Client: A tyrosine on a loop catches my eye in this target, beta-L-arabinobiosidase (HypBA2) from Bifidobacterium longum.

Target sequence: TNVDSASKSTTNVAKDADVTGTTYAEKDTNYPAKNAVDGKTVMESFWGTKGSENKTDTLNIKFKDGKQKIDDIRLYFYQSSSSQTISGYAEPANYKLEYQKDDGTWAPIADQVRTPNYAGANYNRIQFTPVETTTIRVTFTPQAGMAVGVKEIEAYNT

Starting antibody Fv: VH: QVQLVQSGAEVKKPGASVKVSCKAFGYTFTGHYLHWVRQAPGQGLEWVGWINPNSGDTNYAQKFQGRVTMTRDTSISTAYMELSRLRSDDTAVYYCARLRWGYDAFDIWGQGTMVTVSS VL: DIQMTQSPSSVSASVGDRVTIACRASESISSYLNWYQQRPGKAPQLLIYAASRLQSGVPSRFSGSGSGTDFTLTINSLQPEDFATYYCQQSYYYPWTFGGGTKLEIK

The predicted pose of the binder on its target:
């Protein structure tokens, strides 16, 4: 378990994932969904929902290496406040995490411990009872008047 | 009807300050960023900065940092821009403009406030 | 700062003509390019946003194209109300910057 623990903690299985099915991934956003899985947490590389008329938007993450066991998701949000950079983004009001079951239906990820326990301005760690899945999705509810920017989503088996 | 109505023209001496108001009608005031853009006589447009009316956060162009203060009063749906230590090259029409939801563009403009700075 | 260069600075045209106005950014601004019309003594009005999207209420004779650094506003079949000054504006990087304007005059 010690060797498995060390090995597990270093592998981000969401990197380069297939983001097909993301609700606002179109080229009309200048910040496409692939930016959330490119392994970069820098300010300029994020999936941005500015321009979306949806009440919520969902980031869909299909792991490139197929079915994975995961228990740890990390979300990094983009913020526009006091920056001389891209405008109109803040962390979401809330987010929901789901995984796809073998029969293709979706289930909520259970027993989540979130750090912080609200949607943090940048880094968010979500630990949970392990699931085995090919695909996760995250549904974001934006704050009034704002869009959601996701710099990166990572998934680990820790 | 959606509109932004600004305060009237001002004549000021160099070194003084001016405070221009911008009252919103017909939409949720706190749901859109408000920007300020100025236009010197016979010249083009220059971005001054923005205020988020919901949070009160601001962002100013570096050129105006230290001389401009943007505020708002959400109870009367009104934003303000105050420019201090005025000089003659601050003479311009000052516009407030609503940031369009969805894309960074100004979809509603106030009528403009002429500020004249002369000795 | 991103410099926005408009050409021409002025153009004389007749009702019914087709006019093309160019705007060039000093570095890539993706599709974050807006066009405004300003009639004498009036505030600017939004025509085109996101390089090519027509603002609600704007006549279809206006169109925009381009991405990256080179952008174009086209007015097909000019009408008397189209004689005004046109500004491009980038909203990709702060400070947001405008082109110098193109004055469209009646011939």
């Amino acid at each position: 378990t010690n060797v498995d623990s060390a090995s597990k903690s270093t592998t981000n299985v969401a990197k380069d994932a297939d983001v097909t099915g993301t609700t606002y991934a179109e080229k009309d956003t200048n910040y496409p969904a692939k930016n959330a899985v490119d392994g970069k947490t820098v300010m300029e590389s994020f999936w941005g929902t500015k321009g979306s008329e949806n009440k919520t938007d969902t980031l869909n993450i299909k792991f490139k290496d197929g079915k994975q066991k995961i228990d740890d998701i990390r979300l990094y949000f983009y913020q526009s406040s006091s920056s001389q950079t891209i405008s109109g983004y803040a962390e979401p009001a809330n987010y929901k995490l789901e995984y796809q079951k073998d029969d293709g239906t979706w289930a909520p990820i259970a027993d989540q411990v979130r750090t912080p326990n609200y949607a943090g301005a940048n880094y968010n760690r979500i630990q949970f009872t392990p699931v085995e899945t090919t695909t996760i999705r995250v549904t974001f509810t934006p704050q009034a008047g704002m869009a959601v920017g996701v710099k990166e989503i990572e998934a680990y088996n820790t | 009807q959606v509109q932004l109505v600004q305060s009237g023209a001002e004549v000021k001496k160099p070194g003084a300050s001016v405070k221009v108001s911008c009252k919103a009608f017909g939409y949720t005031f706190t749901g859109h960023y408000l920007h300020w853009v100025r236009q010197a006589p016979g010249q083009g447009l220059e971005w001054v900065g923005w205020i988020n009316p919901n949070s009160g956060d601001t962002n100013y162009a570096q050129k105006f940092q230290g001389r401009v203060t943007m505020t708002r009063d959400t109870s009367i749906s009104t934003a303000y821009m105050e420019l201090s230590r005025l000089r003659s090259d601050d003479t311009a029409v000052y516009y407030c403009a609503r940031l369009r939801w969805g894309y960074d563009a100004f979809d509603i403009w106030g009528q403009g406030t002429m500020v004249t700075v002369s000795s | 700062d991103i410099q926005m260069t408009q050409s021409p600075s002025s153009v004389s045209a007749s009702v019914g003509d087709r006019v093309t106005i160019a705007c060039r950014a000093s570095e890539s601004i993706s599709s974050y390019l807006n066009w405004y019309q300003q009639r004498p003594g009036k505030a600017p009005q939004l025509l085109i946003y996101a390089a090519s999207r027509l603002q609600s209420g704007v006549p279809s004779r206006f169109s925009g194209s381009g991405s990256g650094t080179d952008f174009t506003l086209t007015i097909n079949s000019l009408q008397p109300e189209d004689f005004a000054t046109y500004y491009c504006q980038q909203s990709y990087y702060y400070p947001w910057t405008f082109g110098g304007g193109t004055k469209l005059e009646i011939k």

Consultant: That is target Tyr118. Numbering runs sequentially along each chain, antibody included. Every structure and outcome here is a prediction, untested by experiment.

Client: Would heavy-chain Tyr33 to Gly and Leu99 to Val change binding?

Consultant: Yes, predicted binding is far stronger. The start has no reliable placement; now the backbone of heavy-chain Gly33, in CDR-H1, hydrogen-bonds to target Tyr118. Val99 in CDR-H3 makes no lasting contact. Removing bulk may let the target loop approach, though neither substitution is isolated. This becomes the parent sequence.

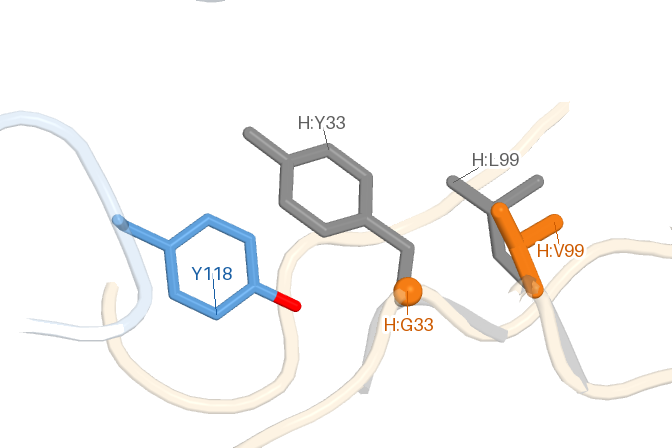
Heavy-chain Tyr33 to Gly and Leu99 to Val near target Tyr118, with old side chains gray (overlaid on the new pose), new ones orange and target residues blue. Only one of the repeated predictions is pictured each time, with dashes for its possible hydrogen bonds; some don't hold up in repeat predictions, and the text doesn't count them.

Client: True or false: heavy-chain Pro53 to Ile with light-chain Tyr32 to Phe and Tyr94 to His binds less tightly.

Consultant: True, far less in the prediction, which finds no dependable arrangement. Light-chain Tyr32 had rested against target Lys96, Glu98 and Pro108, while the other two only grazed the target. Losing its hydroxyl, or proline's rigidity in CDR-H2, could be responsible.

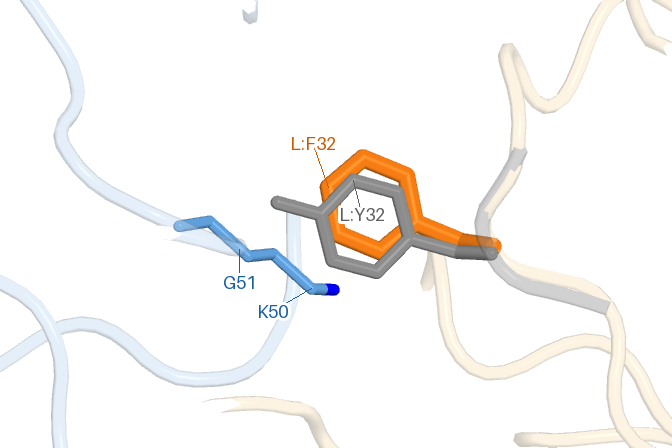
Light-chain Tyr32 to Phe, overlaid on the new pose, near target Lys50 and Gly51.

Client: Do heavy-chain Trp50 to Tyr and Trp101 to Leu, with light-chain Ser30 to Ile, strengthen binding?

Consultant: No, modelled binding weakens greatly and placement becomes uncertain. In the parent sequence, heavy-chain Trp50 meets target Tyr118, heavy-chain Trp101 meets target Arg114 and Asn117, and light-chain Ser30 hydrogen-bonds to target Glu98. Smaller side chains cover less surface, and isoleucine lacks serine's hydroxyl; either might matter.

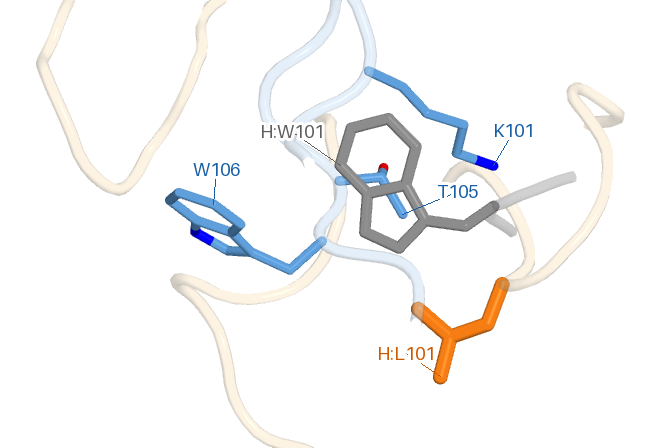
Heavy-chain Trp101 to Leu, overlaid on the new pose, near target Lys101, Thr105 and Trp106.

Client: Would heavy-chain Gly33 to Ala and Asp104 to Glu, with light-chain Tyr92 to Trp, make a difference?

Consultant: Essentially none is predicted. Light-chain Trp92, in CDR-L3, keeps target Lys96 and reaches Thr139. However, heavy-chain Asp104's salt bridge to that lysine disappears, as does Gly33's hydrogen bond. Gains and losses may cancel.

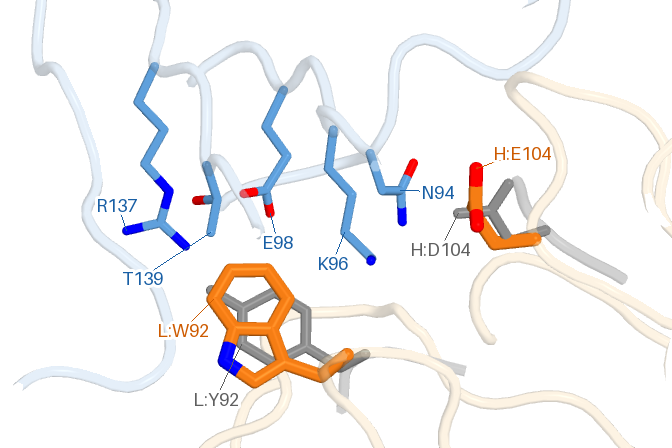
Light-chain Tyr92 to Trp and heavy-chain Asp104 to Glu near target Asn94, Lys96 and Thr139.

Client: True or false: heavy-chain Gly33 to Ala and Asn59 to Tyr, with light-chain Tyr92 to Trp, weaken binding.

Consultant: False; computed binding tightens, and all three enter the parent sequence. Light-chain Trp92 extends beyond target Lys96 to Glu98 and Thr139. Heavy-chain Tyr59 gains contact with target Ala93, while heavy-chain Ala33 loses the hydrogen bond. The advantage over the previous round could come from Tyr59 or from retaining Asp104.

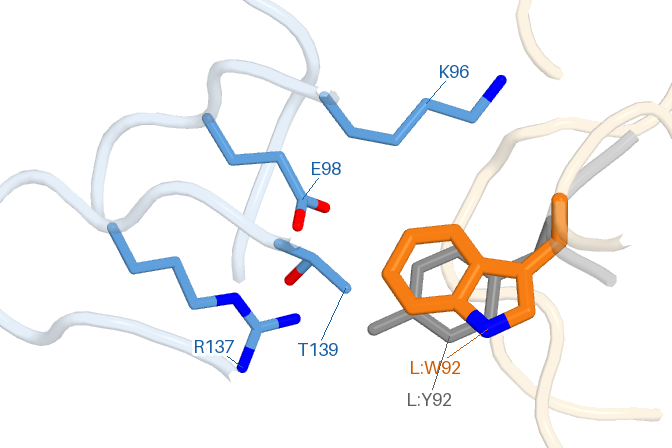
Light-chain Tyr92 to Trp near target Lys96, Glu98, Arg137 and Thr139.

Client: Do heavy-chain Asp57 to Asn and Tyr59 to Asn, with light-chain Tyr93 to Thr, bring stronger binding?

Consultant: No, predicted binding roughly matches the parent sequence. Heavy-chain Asn57 gains a hydrogen bond to target Gln143, perhaps offsetting the two tyrosines' lost packing against target Ala93, Lys55 and Thr56.

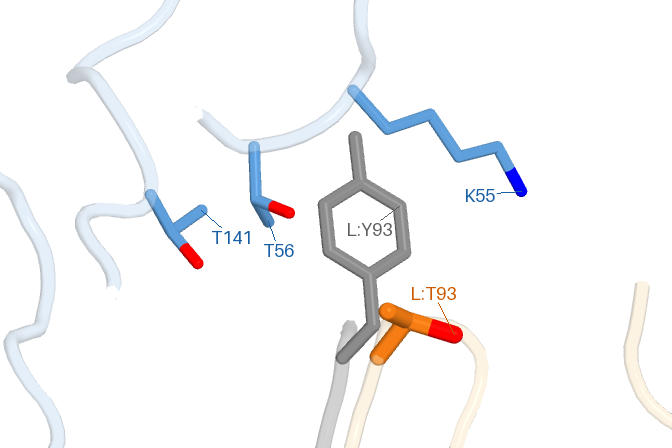
Light-chain Tyr93 to Thr near target Lys55, Thr56 and Thr141.

Client: Would heavy-chain Asn54 to Tyr and Tyr59 to Asn alter binding?

Consultant: It probably weakens, by prediction. In CDR-H2, Tyr54 still lies against target Tyr118 but loses asparagine's hydrogen bond. Heavy-chain position 59 lets go of target Ala93, and the antibody shifts.

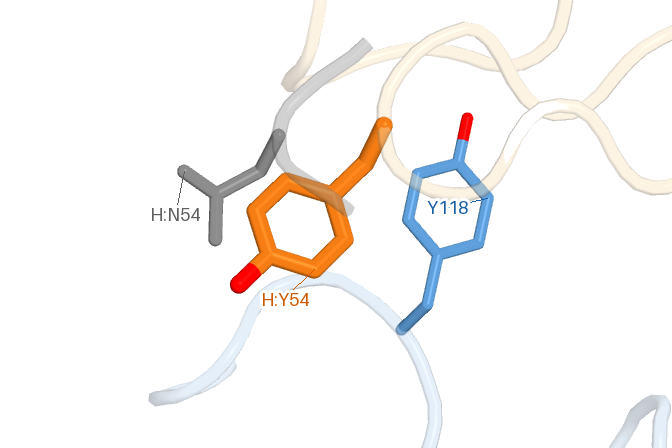
Heavy-chain Asn54 to Tyr near target Tyr118.

Client: True or false: light-chain Ser31 to Tyr, Tyr32 to Leu and Trp92 to His loosen binding.

Consultant: True, modelled binding is far weaker. These positions abandon target Lys96, Glu98, Pro108 and Thr139 for another patch, including Glu26, Lys50 and Ser87. The two large rings likely help hold the earlier placement.

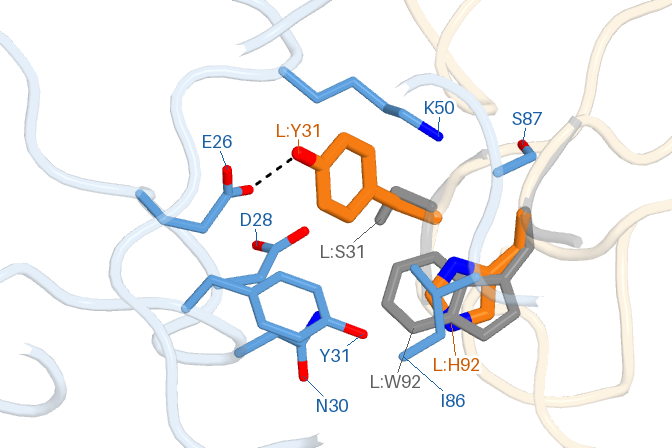
Light-chain Trp92 to His and Ser31 to Tyr, overlaid on the new pose, near target Glu26, Asp28 and Ser87.

Client: Do heavy-chain Ala33 to Leu and Asp57 to Asn strengthen binding?

Consultant: Yes, stronger binding is predicted, and both join the parent sequence. Neither position had a lasting contact, and now Asn57 merely brushes target Tyr118. The benefit may be indirect: heavy-chain Thr30, Asn52 and Asn54 gain hydrogen bonds to target Asn117, replacing one from heavy-chain Gly31 and some packing against Tyr118.

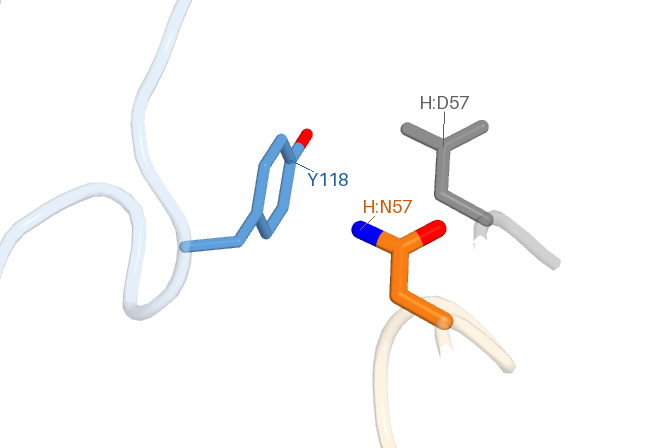
Heavy-chain Asp57 to Asn near target Tyr118.

Client: Would heavy-chain Leu33 to Ala and Tyr59 to Asn change anything?

Consultant: Predicted binding is probably weaker. Neither position holds the target steadily before or after, so their contacts don't explain it. Elsewhere, heavy-chain Tyr103 loses its packing against target Ala110.

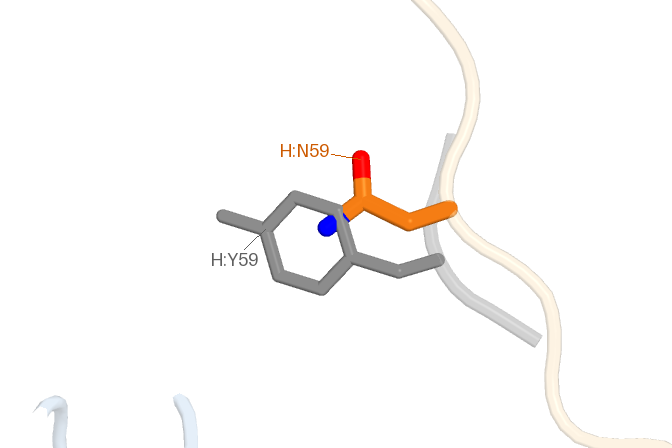
Heavy-chain Tyr59 to Asn, with no target residue close enough to draw.

Client: True or false: heavy-chain His32 to Tyr with Gly102 to Ala binds less tightly.

Consultant: True, computed binding falls. Heavy-chain Tyr32 gains contact with target Asn117, and Ala102 presses on target Gln112, which glycine only skimmed. But the antibody shifts, losing the hydrogen bonds from heavy-chain Thr30, Asn52 and Asn54, which may outweigh the added packing.

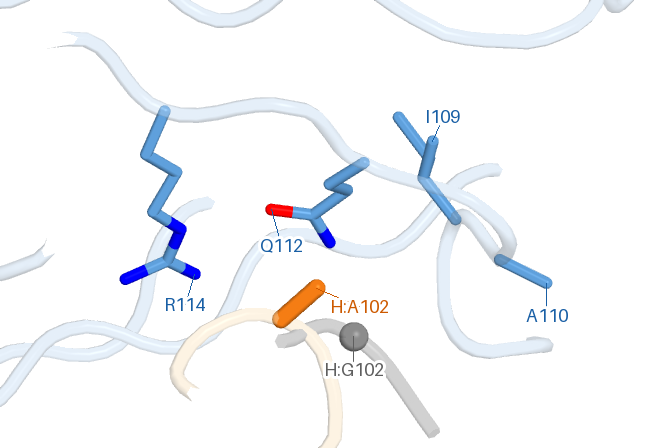
Heavy-chain Gly102 to Ala near target Ile109, Ala110, Gln112 and Arg114.

Client: Do heavy-chain Leu33 to Phe and Trp101 to His tighten binding?

Consultant: No, it is expected to stay about level. Both new rings meet target Tyr118 in a shifted pose, while tryptophan's contacts with target Gln112 and Arg114 go. Target Asn117 finds different hydrogen bonds, possibly compensating.

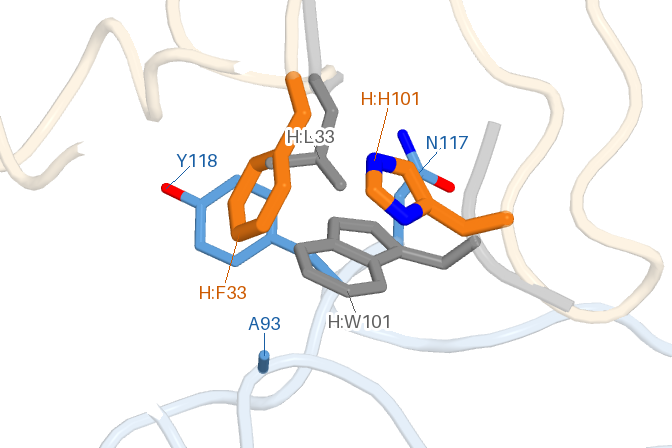
Heavy-chain Trp101 to His and Leu33 to Phe, overlaid on the new pose, near target Ala93, Asn117 and Tyr118.

Client: Would heavy-chain His32 to Tyr alone bind differently?

Consultant: Yes, more weakly in the prediction. Histidine had no lasting contact, and tyrosine only grazes target Asn117. Heavy-chain Trp101 loses its backbone hydrogen bond to target Gln112, and light-chain Glu27 its salt bridge to target Lys55. The larger ring may disturb how the antibody sits.

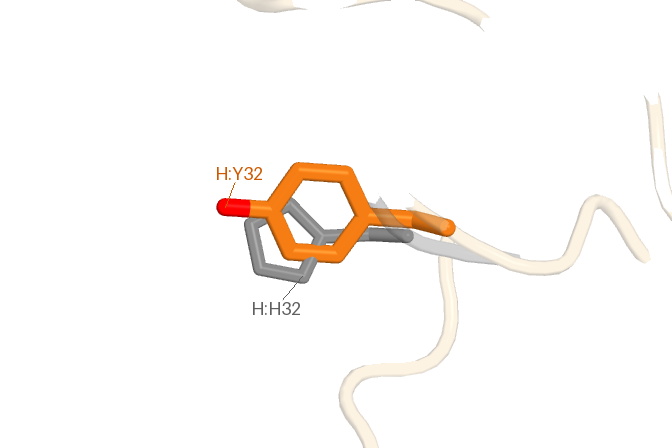
Heavy-chain His32 to Tyr, with no target residue close enough to draw.

Client: True or false: heavy-chain Gly31 to Ser and Trp101 to His reduce binding.

Consultant: False; predicted binding is roughly equal. Tryptophan's hold on target Gln112 and Arg114 goes and the pose shifts. Both new residues hydrogen-bond to target Asn117, perhaps replacing the bonds it loses elsewhere.

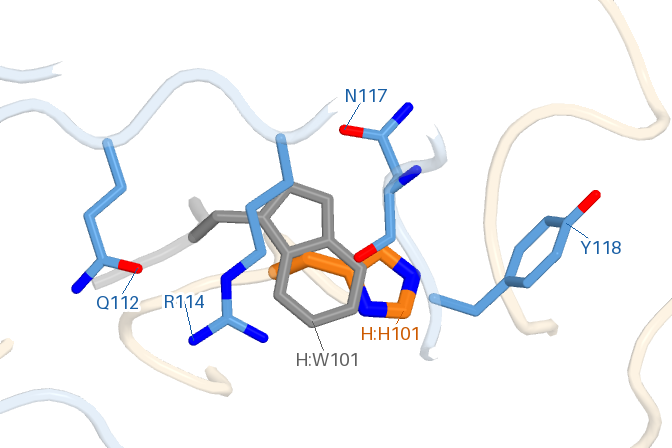
Heavy-chain Trp101 to His near target Gln112, Arg114, Asn117 and Tyr118.

Client: Which design comes out best?

Consultant: The ninth round's, confidently placed and predicted to bind far better than the start. It carries heavy-chain Tyr33 to Leu, Asp57 to Asn, Asn59 to Tyr and Leu99 to Val, plus light-chain Tyr92 to Trp.

Final sequence: VH: QVQLVQSGAEVKKPGASVKVSCKAFGYTFTGHLLHWVRQAPGQGLEWVGWINPNSGNTYYAQKFQGRVTMTRDTSISTAYMELSRLRSDDTAVYYCARVRWGYDAFDIWGQGTMVTVSS VL: DIQMTQSPSSVSASVGDRVTIACRASESISSYLNWYQQRPGKAPQLLIYAASRLQSGVPSRFSGSGSGTDFTLTINSLQPEDFATYYCQQSWYYPWTFGGGTKLEIK

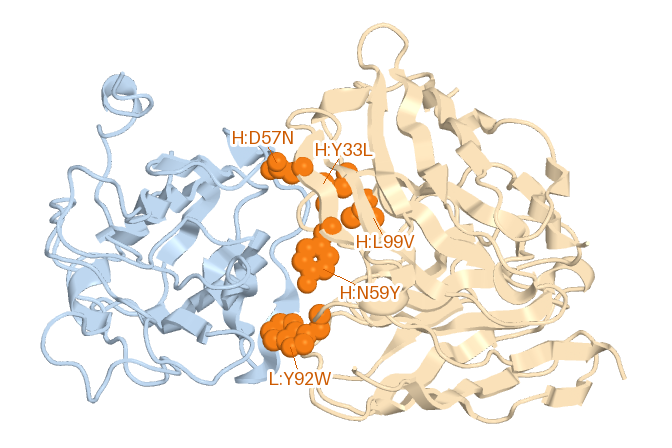
The final complex, target pale blue and binder pale orange, with substituted side chains as orange spheres.

Client: What does this target want?

Consultant: On its strands, the predictions favor aromatic packing with polar partners alongside: light-chain Tyr32 and Trp92 over target Lys96 and Glu98, heavy-chain Asp104 pairing with that lysine, and light-chain Ser30 hydrogen-bonding to target Glu98 and Arg137. Light-chain Glu27 and Tyr93 offer charge and packing to target Lys55.

Around target Asn117, they favor hydrogen bonds from heavy-chain Asn52, Asn54 and the Thr30 backbone, plus a ring at heavy-chain 101, where histidine appears tolerated. They disfavor tyrosine at heavy-chain 32. Less certainly, since those substitutions came in groups, they argue against tyrosine at heavy-chain 54 and against shrinking the rings at light-chain 32 and 92.